Side-chain edits in a minibinder against an HTH araC/xylS-type domain-containing protein

A helical phenylalanine stood out in the binding site of the target, an HTH araC/xylS-type domain-containing protein, because successive turns of the helix of a 63-residue minibinder lay against it. All structures and binding outcomes described here were predicted by computation, not measured.

Target sequence: MSPGLRPWIAGASVIRPDERRALVHPPDAATALVFRAAAEDGRDGRLTVVGPRTRASYFPGKRLRLCVRLRLSPGAAGVLLGVPVRALVDRAVPLADLWGAAGDRLERDLGRAGPDPFRVLRRIETELAPRIAARTTADAGRDRLLRAAARALAPRPRSEPVAAVARRLAVSERHLREVFTDGVGLSPKRFARIERVRTVLAHAGDGRFAQVAALTGYYDQSHMTADFHSLMGVPPGAFFSGRLPAPRPCQPV

Starting binder sequence: MAKEKISKNGDIPIFYDPETGKLTIYVPGVIEDDDSDESVTDILEKVYNGDKSPVKALTKEIK

That phenylalanine was target Phe118. Elsewhere, the binder's second strand paired with target Ala22 and Val24, and its third lay against target Ala202, Phe239 and Phe240. Each design was made from, and compared with, the best design so far.

S39I replaced a binder loop serine that rested against target Met1. The design was inferior by the score. It could not be placed reliably on the target, so contacts offered no explanation, although a bulky nonpolar residue may have suited this acidic loop poorly.

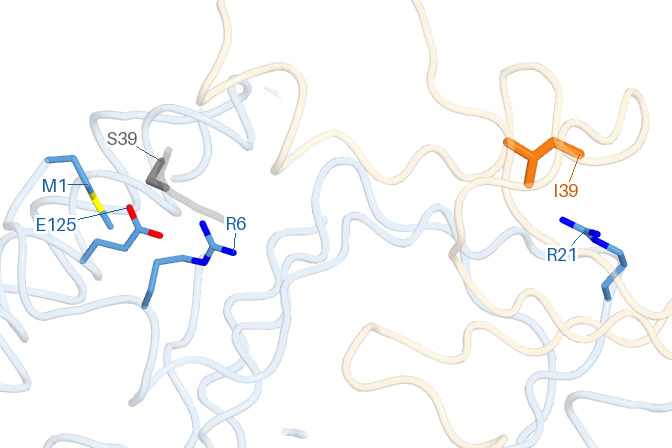
S39I overlaid on the earlier pose near target Met1, Arg6, Arg21 and Glu125, with the old side chain gray, the new one orange and target residues blue. The close-ups each come from a single predicted structure, whose polar contacts are dashed; the text follows the consensus of the predictions, so the two can differ.

T24Q lengthened a third-strand threonine that only grazed target Arg21. The score was essentially unchanged, and the edit was not kept. Gln24 hydrogen-bonded to Arg21, while binder Ser39 lost contact with target Met1. Such a bond competes with water, which may explain why it added little.

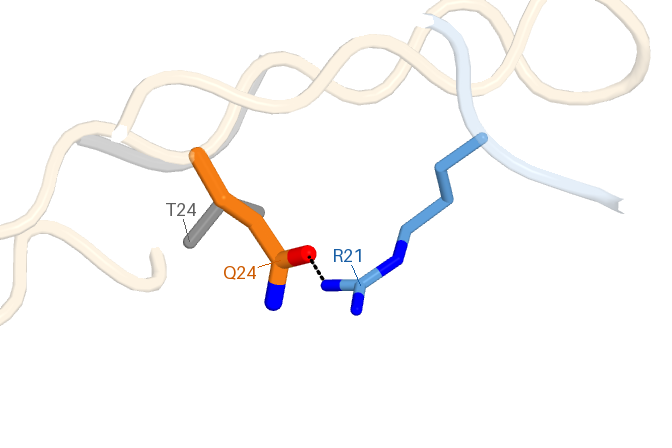
T24Q beside target Arg21.

In K5I/I14F, binder Lys5 had no persistent target partner, whereas Ile14 paired its backbone with target Val24 and fitted among Val24, Pro26, Leu201 and Phe239. By the score, this design was inferior, and no dependable binding mode emerged. A phenyl ring may have been too large for that nonpolar pocket, but the edits were not separated.

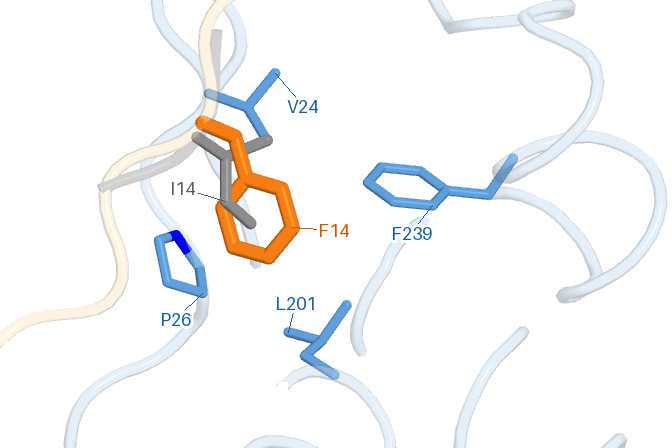
I14F among target Val24, Pro26, Leu201 and Phe239.

I12V/Y48I altered loop residue Ile12, which lay against target Arg198, and helix residue Tyr48, which touched target Val14 and Phe118 and hydrogen-bonded to the Val14 backbone. The result was far inferior by the score, with an uncertain placement. Both edits shortened a contacting side chain, so either could have loosened the fit.

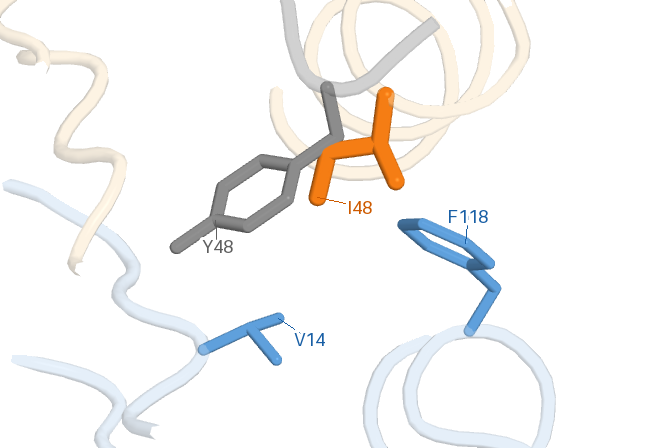
Y48I with target Val14 and Phe118.

G10E/K60F changed a loop glycine whose backbone hydrogen-bonded to target Arg198, and a fourth-strand lysine that bonded to the backbone of target Ala202 and formed a salt bridge with Asp206. This pair proved far inferior by the score and gave no trustworthy complex. Phenylalanine cannot make lysine's polar contacts, and glutamate may have strained a loop shaped around glycine.

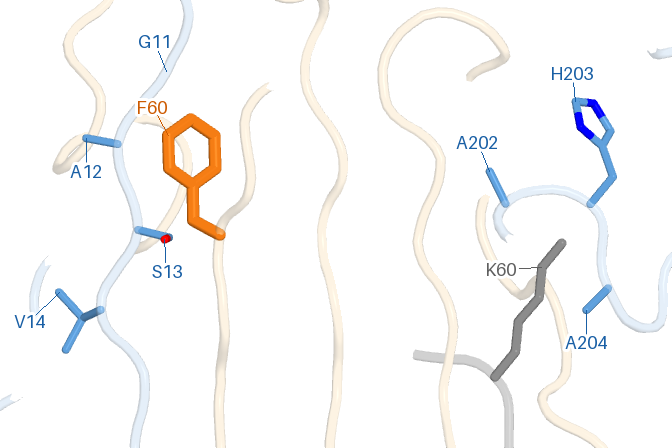
K60F overlaid on the earlier pose, with target Gly11 to Val14 and Ala202 to Ala204.

K3D/K8L replaced binder Lys3, a loop residue without a lasting contact, and first-strand Lys8, which hydrogen-bonded to the backbone of target Pro155. The design was superior by the score and became the best so far. The backbones of binder Leu8 and Ile6 now paired with target Ala12 and Val14, respectively, and binder Lys5 settled on target Ile15, close to Arg21. Asp3 found no steady partner. The new strand pairing probably explained the gain, perhaps helped by less positive charge facing an arginine-rich target, though neither edit was tested alone.

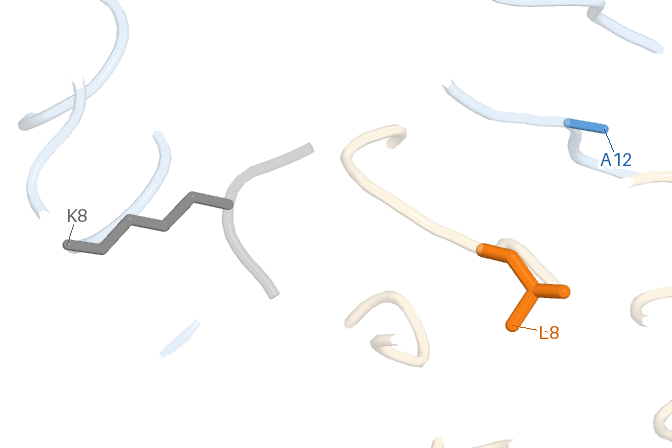
K8L at target Ala12, with the old binder overlaid on the new pose.

S39W/T41H involved binder Ser39, by then only brushing target Arg6 and Glu125, and helix residue Thr41, which touched target Phe118, Leu121 and Arg122 and hydrogen-bonded to Glu125. By the score it was far inferior. Trp39 spread over target Met1, Leu5, Arg6 and Ile9 and bonded to Glu125, but His41 lacked threonine's hydrogen bond and its contact with Phe118. The added surface apparently did not make up for a poorer fit at the start of the helix.

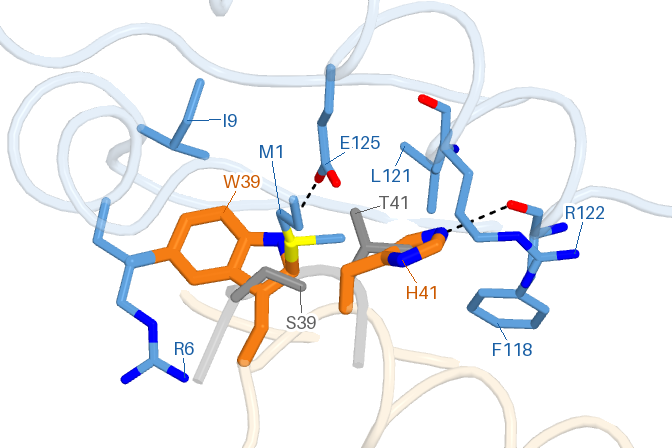
S39W/T41H with target Met1, Arg6, Ile9, Phe118, Leu121, Arg122 and Glu125.

D34E/Y48K exchanged a loop aspartate, salt-bridged to target Arg6, and the helix tyrosine, which at this stage leaned on target Phe118. This design was superior by the score, and both edits were carried forward. Glu34 had no stable contact, while Lys48 stayed on Phe118. Binder Asp11, Val40 and Thr41 gained contacts with target Arg69, Ile9 and Glu125, respectively. Lysine's long hydrocarbon stem can lie on an aromatic ring, and the helix may have seated better, but either edit could have been responsible.

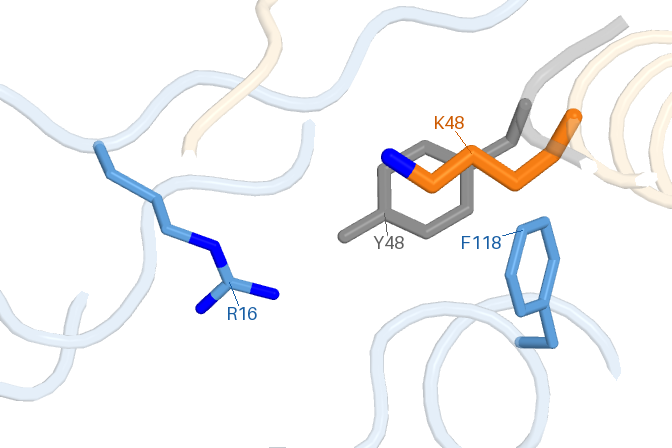
Y48K with target Arg16 and Phe118.

In S7T/Y16L, first-strand Ser7 had touched target Ser13. Second-strand Tyr16 had paired with target Ala22, lain against Ala22, Gly242 and Leu244, and hydrogen-bonded to the Gly242 backbone. The design was about level by the score and was set aside. Thr7 added a hydrogen bond to Ser13, whereas Leu16 retained only the backbone pairing and the Leu244 contact. Gain and loss may have cancelled.

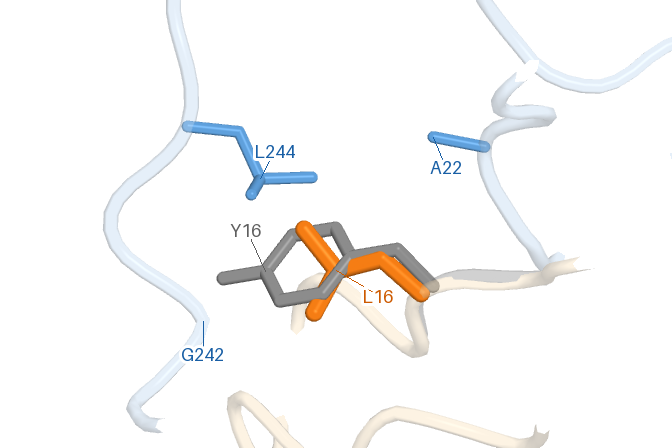
Y16L with target Ala22, Gly242 and Leu244.

I43L moved the branch point of a binder helix residue that scarcely reached target Arg6. The outcome was inferior by the score. Leu43 was just as marginal to the interface, so the contacts did not account for the decline.

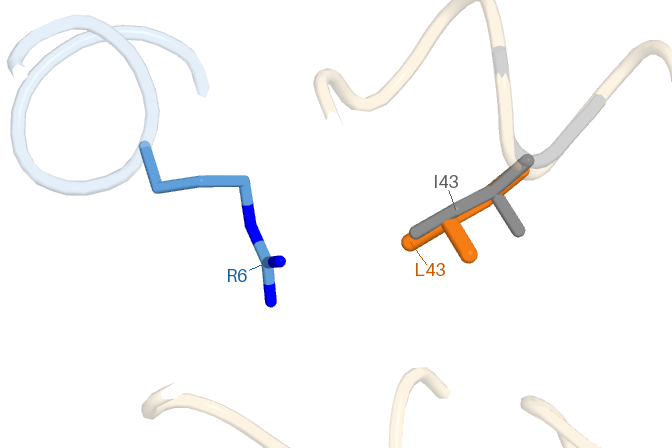
I43L near target Arg6.

I12F put a ring in place of the loop isoleucine resting on target Arg198. The score marked this design as inferior. Phe12 reached target Pro26, Leu201 and Ala202 as well as Arg198, but, among other shifts, binder Lys5 left target Ile15 and Val40 left target Ile9. The larger residue may have gained local contact at the expense of the fit elsewhere.

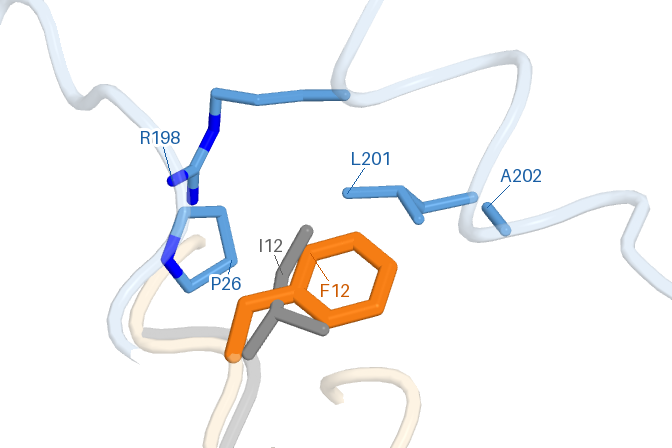
I12F with target Pro26, Arg198, Leu201 and Ala202.

I25K introduced a charge in the third strand, where isoleucine had lain against target Phe240. It was far inferior by the score. Lys25 gave up that contact and hydrogen-bonded to the backbones of target Leu201, Ala202 and Ala204. Those bonds probably could not repay the cost of taking a charged group out of water into nonpolar surroundings.

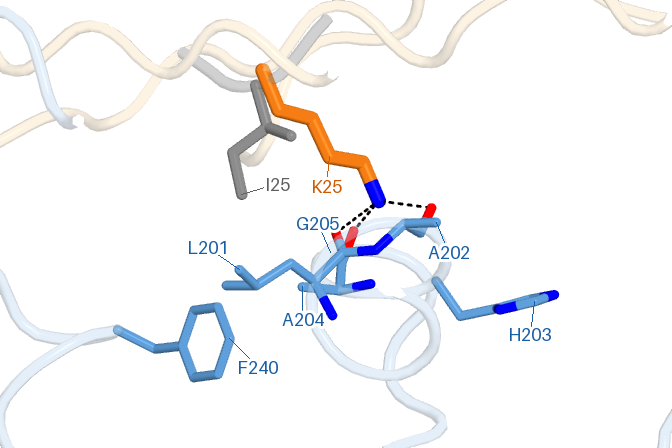
I25K with target Leu201 to Gly205 and Phe240.

I12R/K48Y changed the isoleucine on target Arg198 and returned the lysine on target Phe118 to tyrosine. Against the best design so far, it was far inferior by the score. Arg12 touched target Ala202 but brought its positive charge close to Arg198, while Tyr48 kept the Phe118 contact. Repulsion between the arginines was a plausible cause, although the reversion may also have contributed.

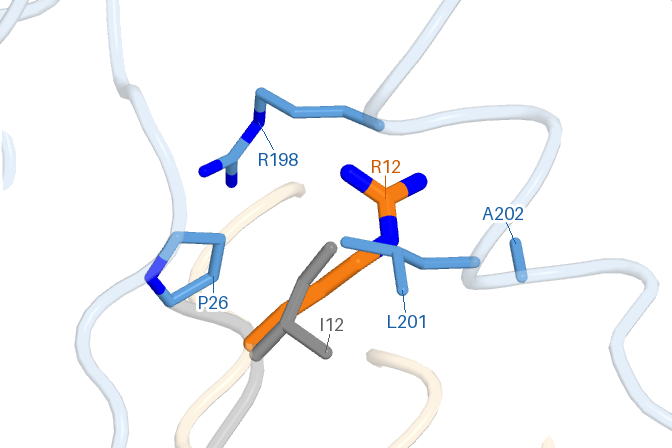
I12R with target Pro26, Arg198, Leu201 and Ala202.

K5V replaced the first-strand lysine that lay on target Ile15 near Arg21. Superior by the score, this became the best design so far. Val5 held on to Ile15, binder Glu4 gained backbone pairing and a salt bridge with target Arg16, and binder Asp3 bonded to the backbone of target Asp18. Valine favors strands and carries no charge to repel Arg21, which likely allowed the pairing to extend.

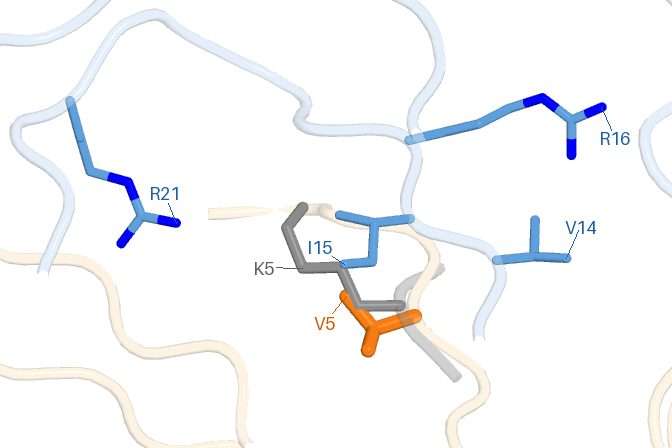
K5V with target Val14, Ile15, Arg16 and Arg21.

I12F was then made in the Val5 background, where Ile12 still rested on target Arg198. The score was about the same, and isoleucine was retained. Phe12 added contacts with target Leu201 and Ala202, while binder Ile14 lost Leu201, suggesting that the two side chains competed for one surface.

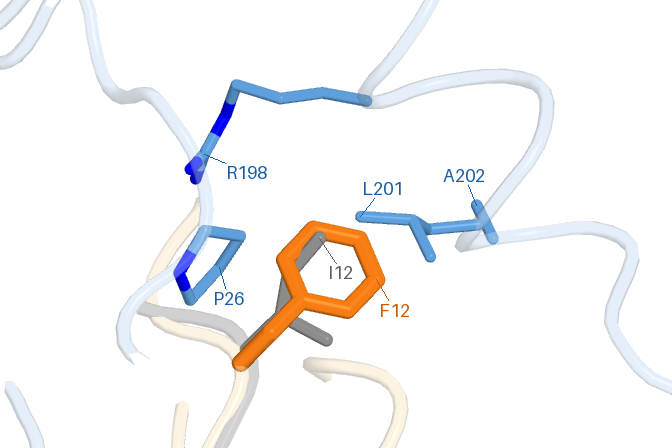
I12F beside target Pro26, Arg198, Leu201 and Ala202.

M1D changed the binder's first residue, which made only glancing contact with target Glu19. The design was inferior by the score. Asp1 hardly touched target Arg16, and despite gains elsewhere, binder Asp3 lost its bond to target Asp18 and Glu4 its salt bridge to Arg16. Another negative charge may have unsettled this already acidic end of the binder.

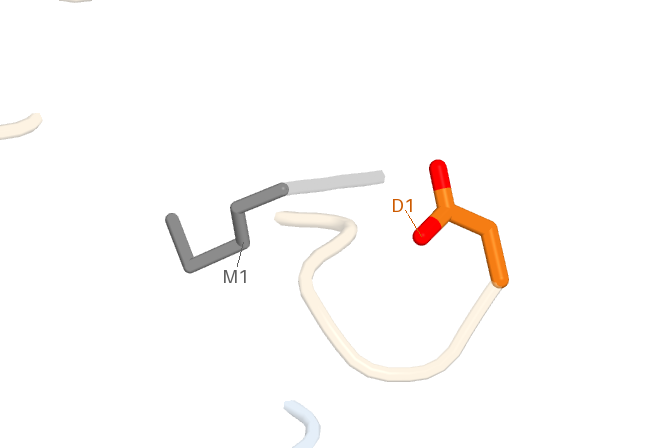
M1D, with the old binder overlaid on the new pose and no target residue near enough to draw.

N9W/D11E enlarged two binder loop residues. Asn9 had hydrogen-bonded to the backbone of target Ala10, and Asp11 had formed a salt bridge with target Arg69 near Asp28. By the score, the design was far inferior. Trp9 lay on target Arg6, Ala10 and Gly11 without the hydrogen bond, and Glu11 kept the salt bridge while bonding to target Ser13. Binder Glu38 and Val40 lost their hold on Arg6, so the added bulk of one or both edits may have displaced them.

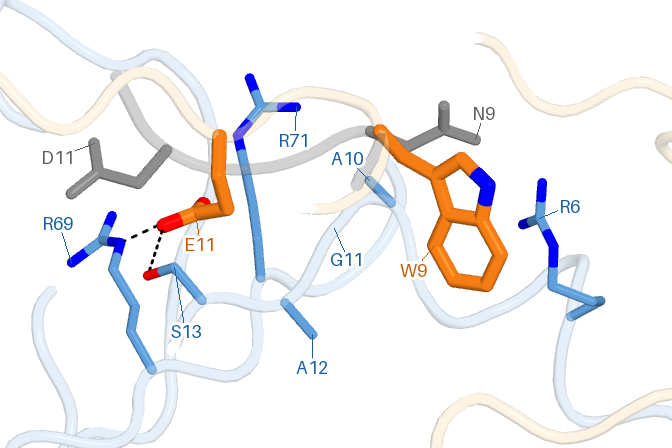
N9W/D11E with target Arg6, Ala10 to Ser13, Arg69 and Arg71.

The best design overall carried K3D/K5V/K8L/D34E/Y48K. It was far superior to the starting design by the score, and its interface was predicted with confidence.

Final binder sequence: MADEVISLNGDIPIFYDPETGKLTIYVPGVIEDEDSDESVTDILEKVKNGDKSPVKALTKEIK

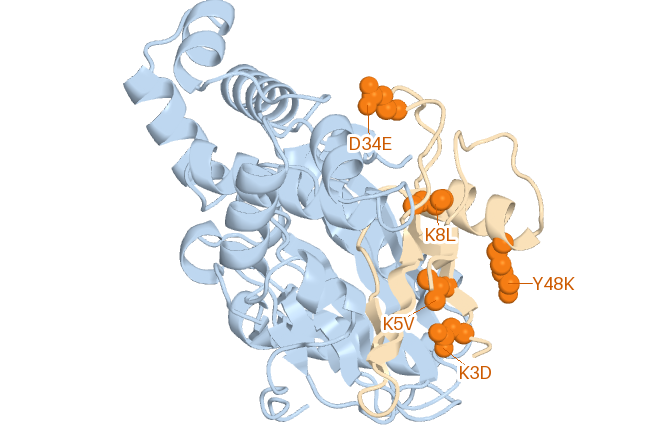
The final complex, with the target pale blue, the binder pale orange and side chains that differ from the start as orange spheres.

Taken together, the predictions favored a binder that paired two strands with the target. Binder Glu4, Ile6 and Leu8 ran along target Arg16, Val14 and Ala12, while binder Ile14 and Tyr16 paired with target Val24 and Ala22. An uncharged, strand-forming residue was preferred at binder position 5, over target Ile15. Nonpolar binder Ile14, Leu23, Ile25 and Val27 covered target Leu201, Ala202, Phe239 and Phe240. On the binder helix, compact Thr41, nonpolar Leu44 and long-chained Glu45 and Lys48 surrounded target Phe118. In the final model, acidic residues at binder positions 3, 4, 11, 34, 42 and 45 met target arginines.

The predictions disfavored positive charge at binder position 25, and probably beside target Arg21 or Arg198, as well as aspartate at binder position 1 and leucine at 43. Phenylalanine at binder position 12 brought no benefit. Designs with larger residues at binder positions 9 to 11, 14, 39 or 41 also fared worse, although most of that evidence came from paired edits. Extended backbone pairing and matched charges were favored over added bulk.